# A nanobody against the helical face of ribosomal protein uL30

A methionine stands out among the small alanines and valines of one helix in this target, offering a long, flexible, nonpolar side chain to a partner. The protein is large ribosomal subunit protein uL30 from a Chloroflexota bacterium, and the binder is a nanobody of 125 residues.

Target sequence: MPELQIRQTKSMIGAKQGQRRTLAALGLGSIGRESVRPDTSDVRAMVAVVQHLVEVKQGNSEGDNV

Starting nanobody: QVQLQESGGGTVQPGGSLKLSCSAAPEILDGAVLSGWFRQAPGQEREFVAGIANEGGSTYYADSVKGRFTISRDNAMNAVYLQMNSVKAEDTAVYYCAALHIVEYGGGYPYFTYWGQGTQVTVSS

Modelled complex:
């Protein structure tokens, strides 16, 4: 099953309440936290809300710096 | 109970344009973190297409539609729109309006998505 690796790269200081809730729903909340979620449409929508605060990798967790 | 209702689906020629509309009860859109559109083609998983944030109005797009689709919201009409331009055969799908809610409950932040019933978009090839 495809998965998304989501890593928070920026602080939620100054983030709006919806963005903070979205980070929490994704299992994040501080810089450097990582979470693995199923690659579903709902998860992608949540990632979209916080895309400026996170990095997302799909599928294989290669660790390449692209 | 119908909480979100899509309209505007139909047949469109490749390269053409179509505008989808979504009507919702005020609390469904006002309470959402993100409102937007998803689609599902036969034999495929449902995919996110476009969303607009409740706070601030930021817009988000799947890579497959960037530059071609535009999402907008009319708060007075409690409506969300998807303007589809330069459509391609691969855009053929049932398009669903959705509103993503994230609430604080029991020390966590569960999420829930309200779904419309879908409207068919067919790009005639």

Residues are numbered sequentially along each chain, without an antibody numbering scheme. All structures and effects on binding here are computed, reflecting a model's judgment of the interface rather than any measurement.

The methionine is the target's M46, on a helix running through S41, D42, A45, A48 and V49. Another helix contributes Q17, G18, R21, T22, A24 and A25, with K16 in the loop before it. Each mutant is compared with the parent, meaning the best design so far.

## The loop at K16 and the flank at D42

E55W, in the nanobody's CDR2, is predicted to be neutral. The glutamate lies against the target's K16 and forms a hydrogen bond with the backbone of Q17. Tryptophan gives up that bond but spreads over K16, G18, Q19 and V49, while the nanobody's V33 loses touch with G18. Broader contact seems to offset the losses, and the parent stays as it is.

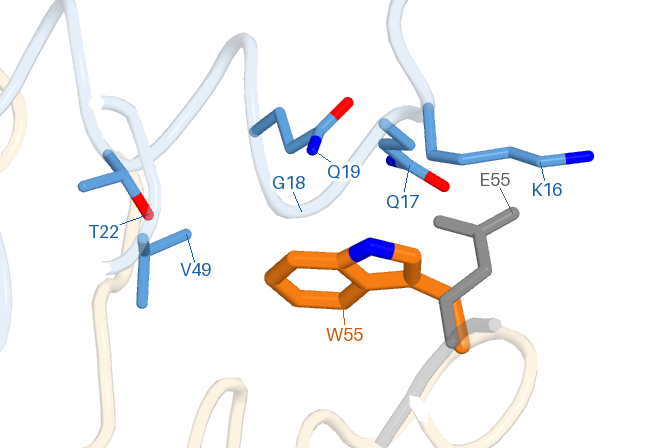
E55W near the target's K16, Q17, G18 and V49, with the old side chain in gray, the new one in orange and target residues in blue. Each close-up shows one of several predicted models, with close polar atoms joined by dashes; a bond that most other predictions lack is treated as absent in the text.

The CDR3 mutant T113K is predicted to bind worse. Threonine only grazes the target's D42, and although lysine might be expected to pair with that aspartate, the mutant cannot be placed reliably on the target. A nearby opposite charge does not guarantee a useful salt bridge.

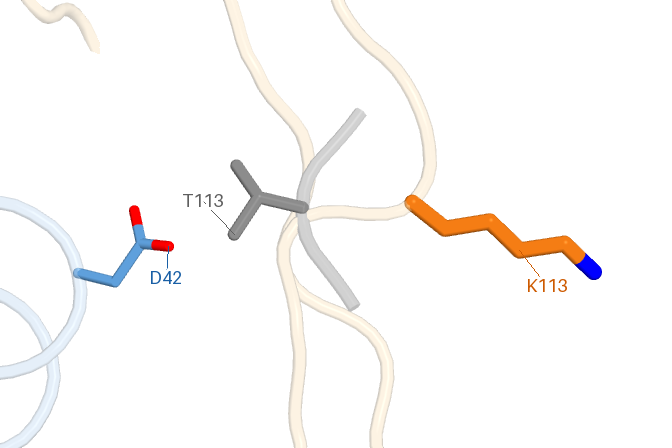
T113K beside the target's D42.

## CDR3 across the two helices

With I102L, predicted affinity decreases. The nanobody's isoleucine nestles against the target's R21, T22 and A25, and its backbone forms a hydrogen bond with R21. The leucine mutant has no dependable binding geometry. Since the two side chains differ in branching but not in size, the site probably selects for shape.

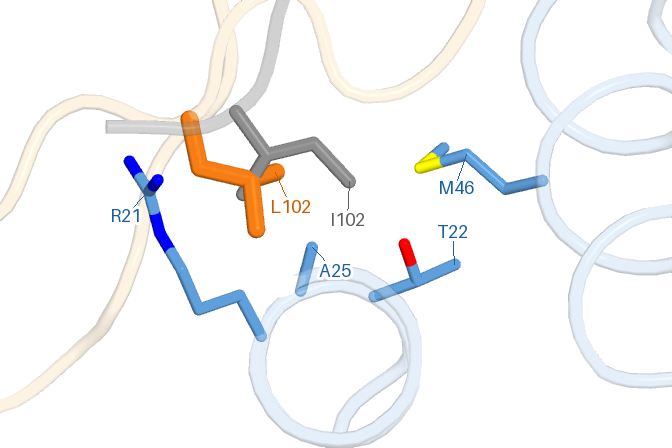
I102L with the target's R21, T22, A25 and M46.

Y111E is predicted to be deleterious. The CDR3 tyrosine rests against the target's D42 and M46, whereas the mutant's position is uncertain. Glutamate would remove the ring covering the methionine and bring a negative charge near the aspartate, and either could contribute.

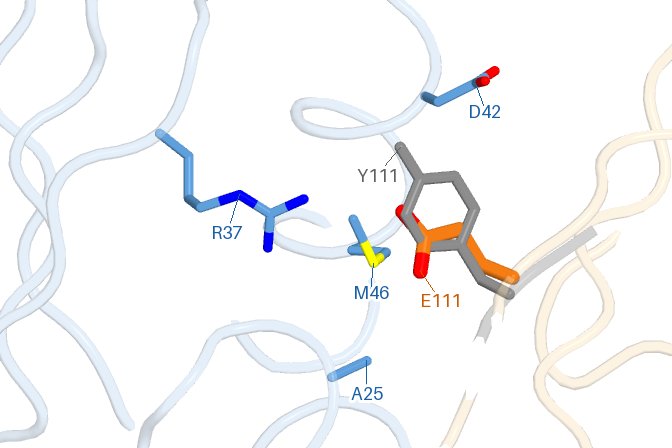
Y111E among the target's A25, R37, D42 and M46.

T113D also makes a poorer predicted binder. The light touch of threonine on the target's D42 gives way to an unresolved complex. Repulsion between aspartates is tempting as an explanation, but lysine fares worse than threonine too, so this position may simply prefer a small, uncharged residue.

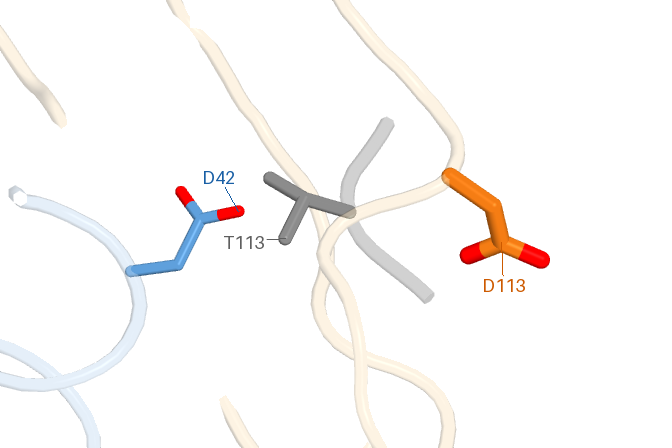
T113D next to the target's D42.

L100Q, in CDR3, leaves predicted affinity about the same. Leucine touches the target's M46, and glutamine keeps that contact while adding a hydrogen bond to the backbone of D42. The bond may only repay the cost of taking a polar amide out of water. Leucine is retained.

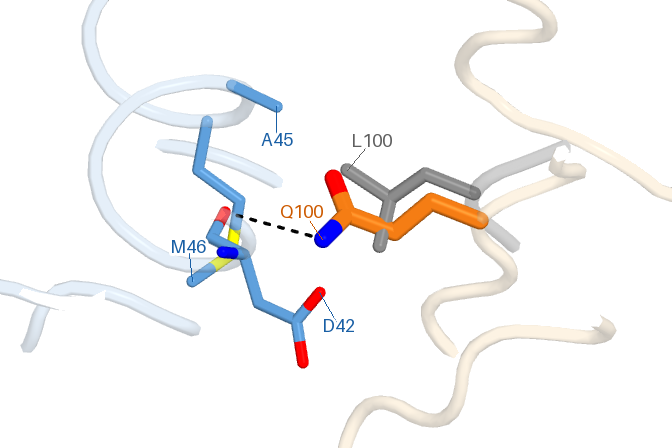
L100Q with the target's D42, A45 and M46.

## CDR2 and CDR3 around the site

The modelled interface deteriorates with E55L. Leucine cannot reproduce the glutamate's hydrogen bond to the target's Q17 backbone, and the mutant finds no convincing arrangement. Taken with E55W, this suggests that giving up the bond is tolerable only when a side chain is broad enough to add substantial contact.

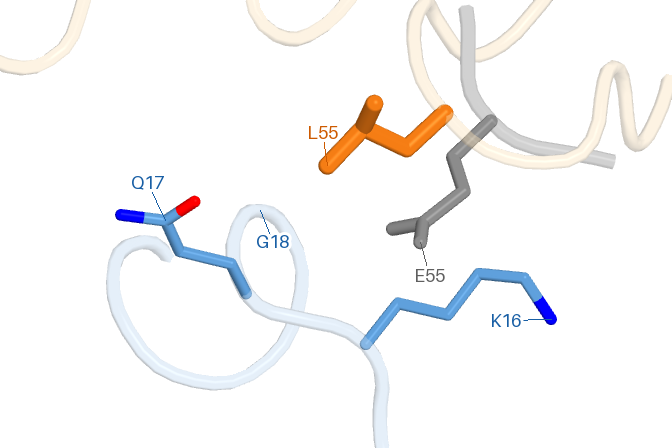
E55L near the target's K16, Q17 and G18.

Y111S is predicted to bind worse. Serine keeps a hydroxyl but is much shorter than the tyrosine that reaches the target's D42 and M46, and the complex is again poorly defined. Because serine is uncharged, loss of the ring is the simpler reading of both this mutant and Y111E.

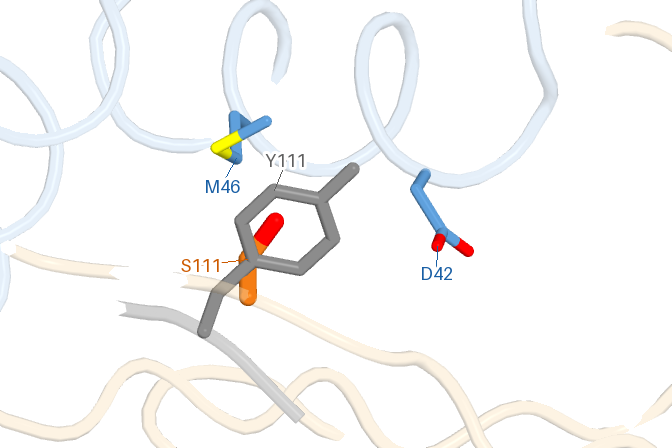
Y111S with the target's D42 and M46.

Predicted affinity decreases sharply with I102Q. No trustworthy placement emerges to compare with isoleucine's fit against the target's R21, T22 and A25. A polar amide is likely a poor match for the methyl groups and the nonpolar stretch of arginine found there.

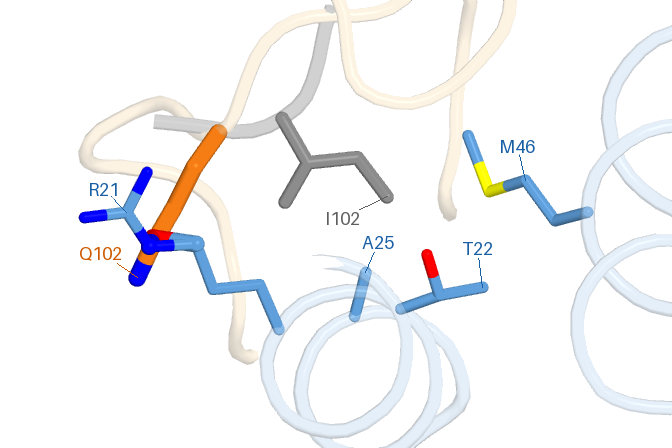
I102Q among the target's R21, T22, A25 and M46.

The double mutant Y60H and L100F is a poorer predicted binder. In the parent, CDR2's Y60 lies across the target's A48 and V49 and forms a hydrogen bond with the V49 backbone, while L100 meets M46. The mutant's contacts cannot be read with confidence. Histidine may fall short or phenylalanine may crowd the helix, but the two effects cannot be separated.

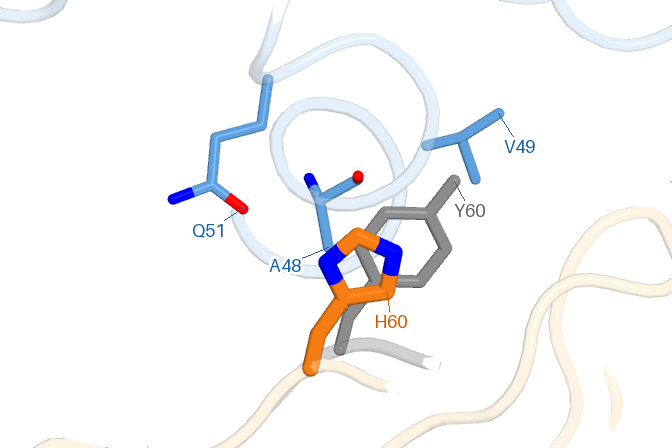
Y60H, one of the two mutations, near the target's A48, V49 and Q51.

F112A makes little difference to predicted binding. Neither phenylalanine nor alanine at this CDR3 position keeps steady contact with the target, which fits the tolerance for so large a change. The parent keeps F112.

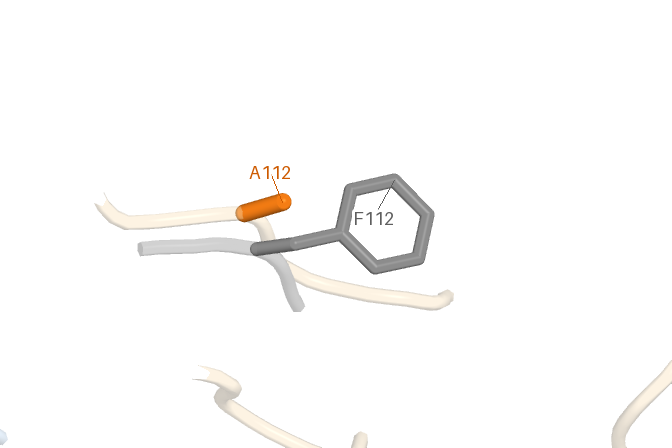
F112A, with no target residue close enough to be drawn.

I102E is predicted to be strongly deleterious. Glutamate might seem a natural partner for the target's R21, yet the mutant settles into no reliable pose. Isoleucine also covers T22 and A25, and burying a charge against those residues is probably costly.

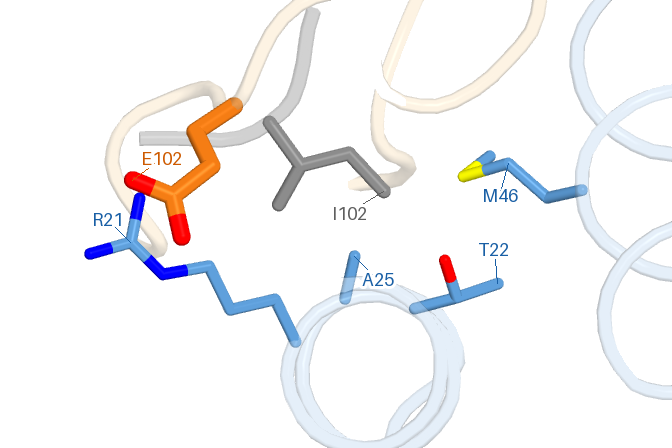
I102E laid onto the parent's pose, with the target's R21, T22, A25 and M46.

The CDR2 mutant A53M is predicted to bind better. Alanine makes no lasting contact, whereas methionine reaches the target's G18 and V49, one on each helix. Glycine has no side chain, so a flexible nonpolar residue plausibly fills spare room there. Elsewhere, the nanobody's F38 gains contact with D42, while E55 loses its bond to Q17, Y109 leaves R21 and Y111 leaves D42. This mutant becomes the parent.

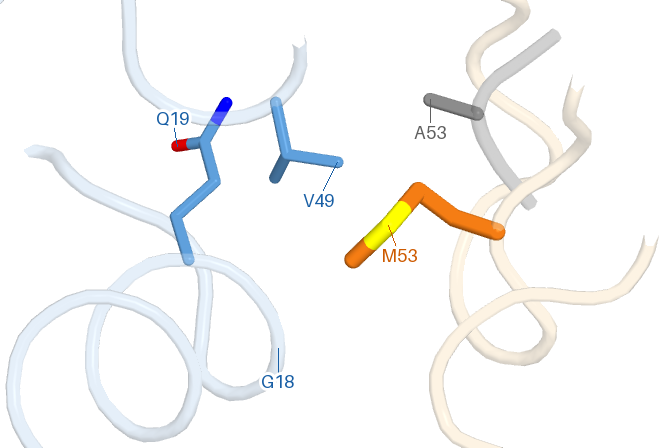
A53M with the target's G18, Q19 and V49.

## CDR3 from A24 to M46

With Y109F and P110Y together, the modelled interface improves. Phenylalanine covers the target's A24 and A25 just as tyrosine does, and neither residue at position 110 touches the target consistently. Meanwhile, the nanobody's E55 forms hydrogen bonds with the backbones of Q17 and G18, and L100 gains contact with D42. Replacing a proline could let the loop settle differently, but neither mutation can be credited alone. Both are carried forward.

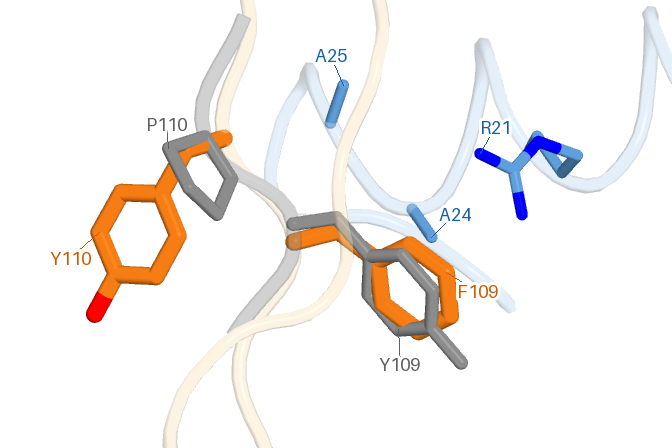
Y109F and P110Y near the target's R21, A24 and A25.

Predicted affinity increases with L100I. Both side chains touch the target's D42 and M46, so the contacts do not explain the gain. Isoleucine branches closer to the backbone and may fit this helix a little more snugly. It joins the parent.

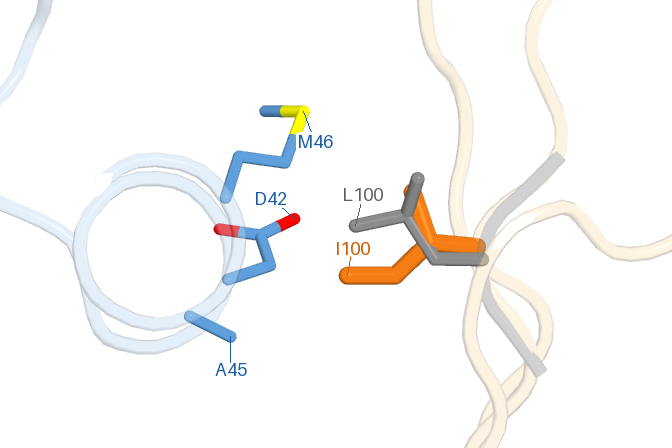
L100I with the target's D42, A45 and M46.

I102F is a much poorer predicted binder. The ring still meets the target's R21, T22 and A25 and even reaches M46, but the backbone hydrogen bond to R21 disappears. The nanobody's V33 also loses G18, and Y111 loses V43. The larger side chain appears to push the surrounding interface out of place.

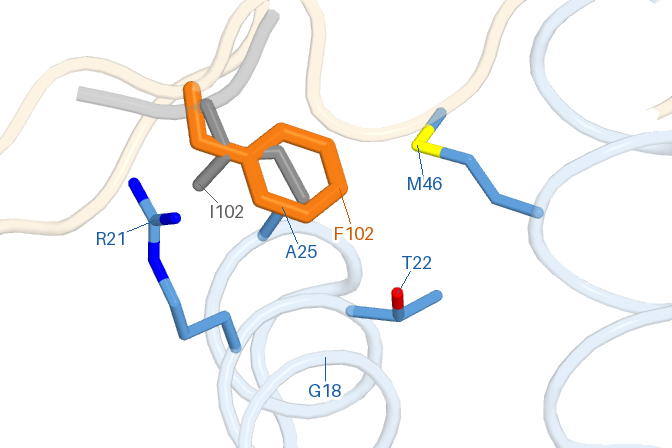
I102F among the target's G18, R21, T22, A25 and M46.

Y111L is predicted to bind worse. Leucine touches the target's V43 and M46, as tyrosine does in this parent. The nanobody's V33 and L34 gain contact with M46, but I102 loses T22. With glutamate and serine also unfavorable in the predictions, the broad ring seems to supply something that nonpolar character alone does not. Tyrosine stays.

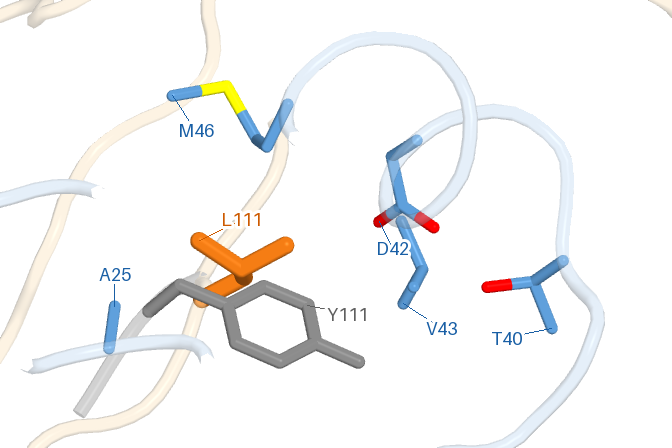
Y111L with the target's A25, D42, V43 and M46.

## The whole interface

The best design carries A53M, L100I, Y109F and P110Y. Its interface is modelled with confidence, and it is predicted to bind far better than the starting nanobody.

Final sequence: QVQLQESGGGTVQPGGSLKLSCSAAPEILDGAVLSGWFRQAPGQEREFVAGIMNEGGSTYYADSVKGRFTISRDNAMNAVYLQMNSVKAEDTAVYYCAAIHIVEYGGGFYYFTYWGQGTQVTVSS

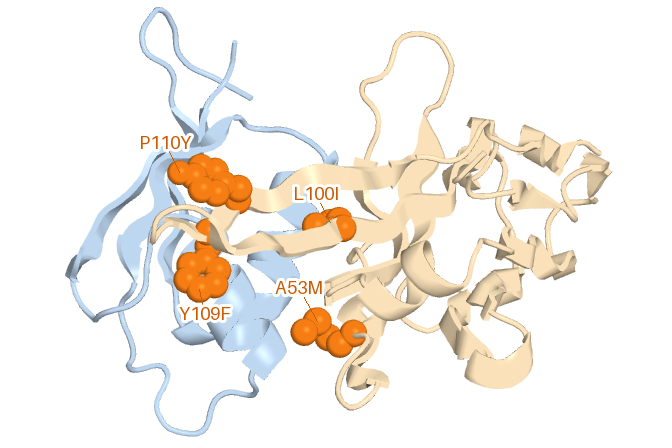
The final complex, with the target in pale blue, the nanobody in pale orange and the side chains that differ from the start as orange spheres.

The predictions favor well-fitted, mostly nonpolar side chains across both target helices. The nanobody's position 102 is the most demanding, preferring isoleucine against R21, T22 and A25, with a backbone hydrogen bond to R21. The target's M46 is best served by isoleucine at 100 and tyrosine at 111, and the space between G18 and V49 by methionine at 53. Aromatic rings at 109 and 60 cover A24 and A25, and A48 and V49, respectively, while L34, F38 and F48 gather around A45, although none of these is varied alone.

At the edges, the favored design uses E55 for hydrogen bonds to the target's Q17 and G18 backbones, with tryptophan a tolerated alternative in the starting design. The small, uncharged T113 forms a hydrogen bond with D42, which the framework's W115 also touches. The predictions argue against polar, bulkier or differently branched residues at 102, loss of the ring at 111, leucine at 55 and either charge at 113.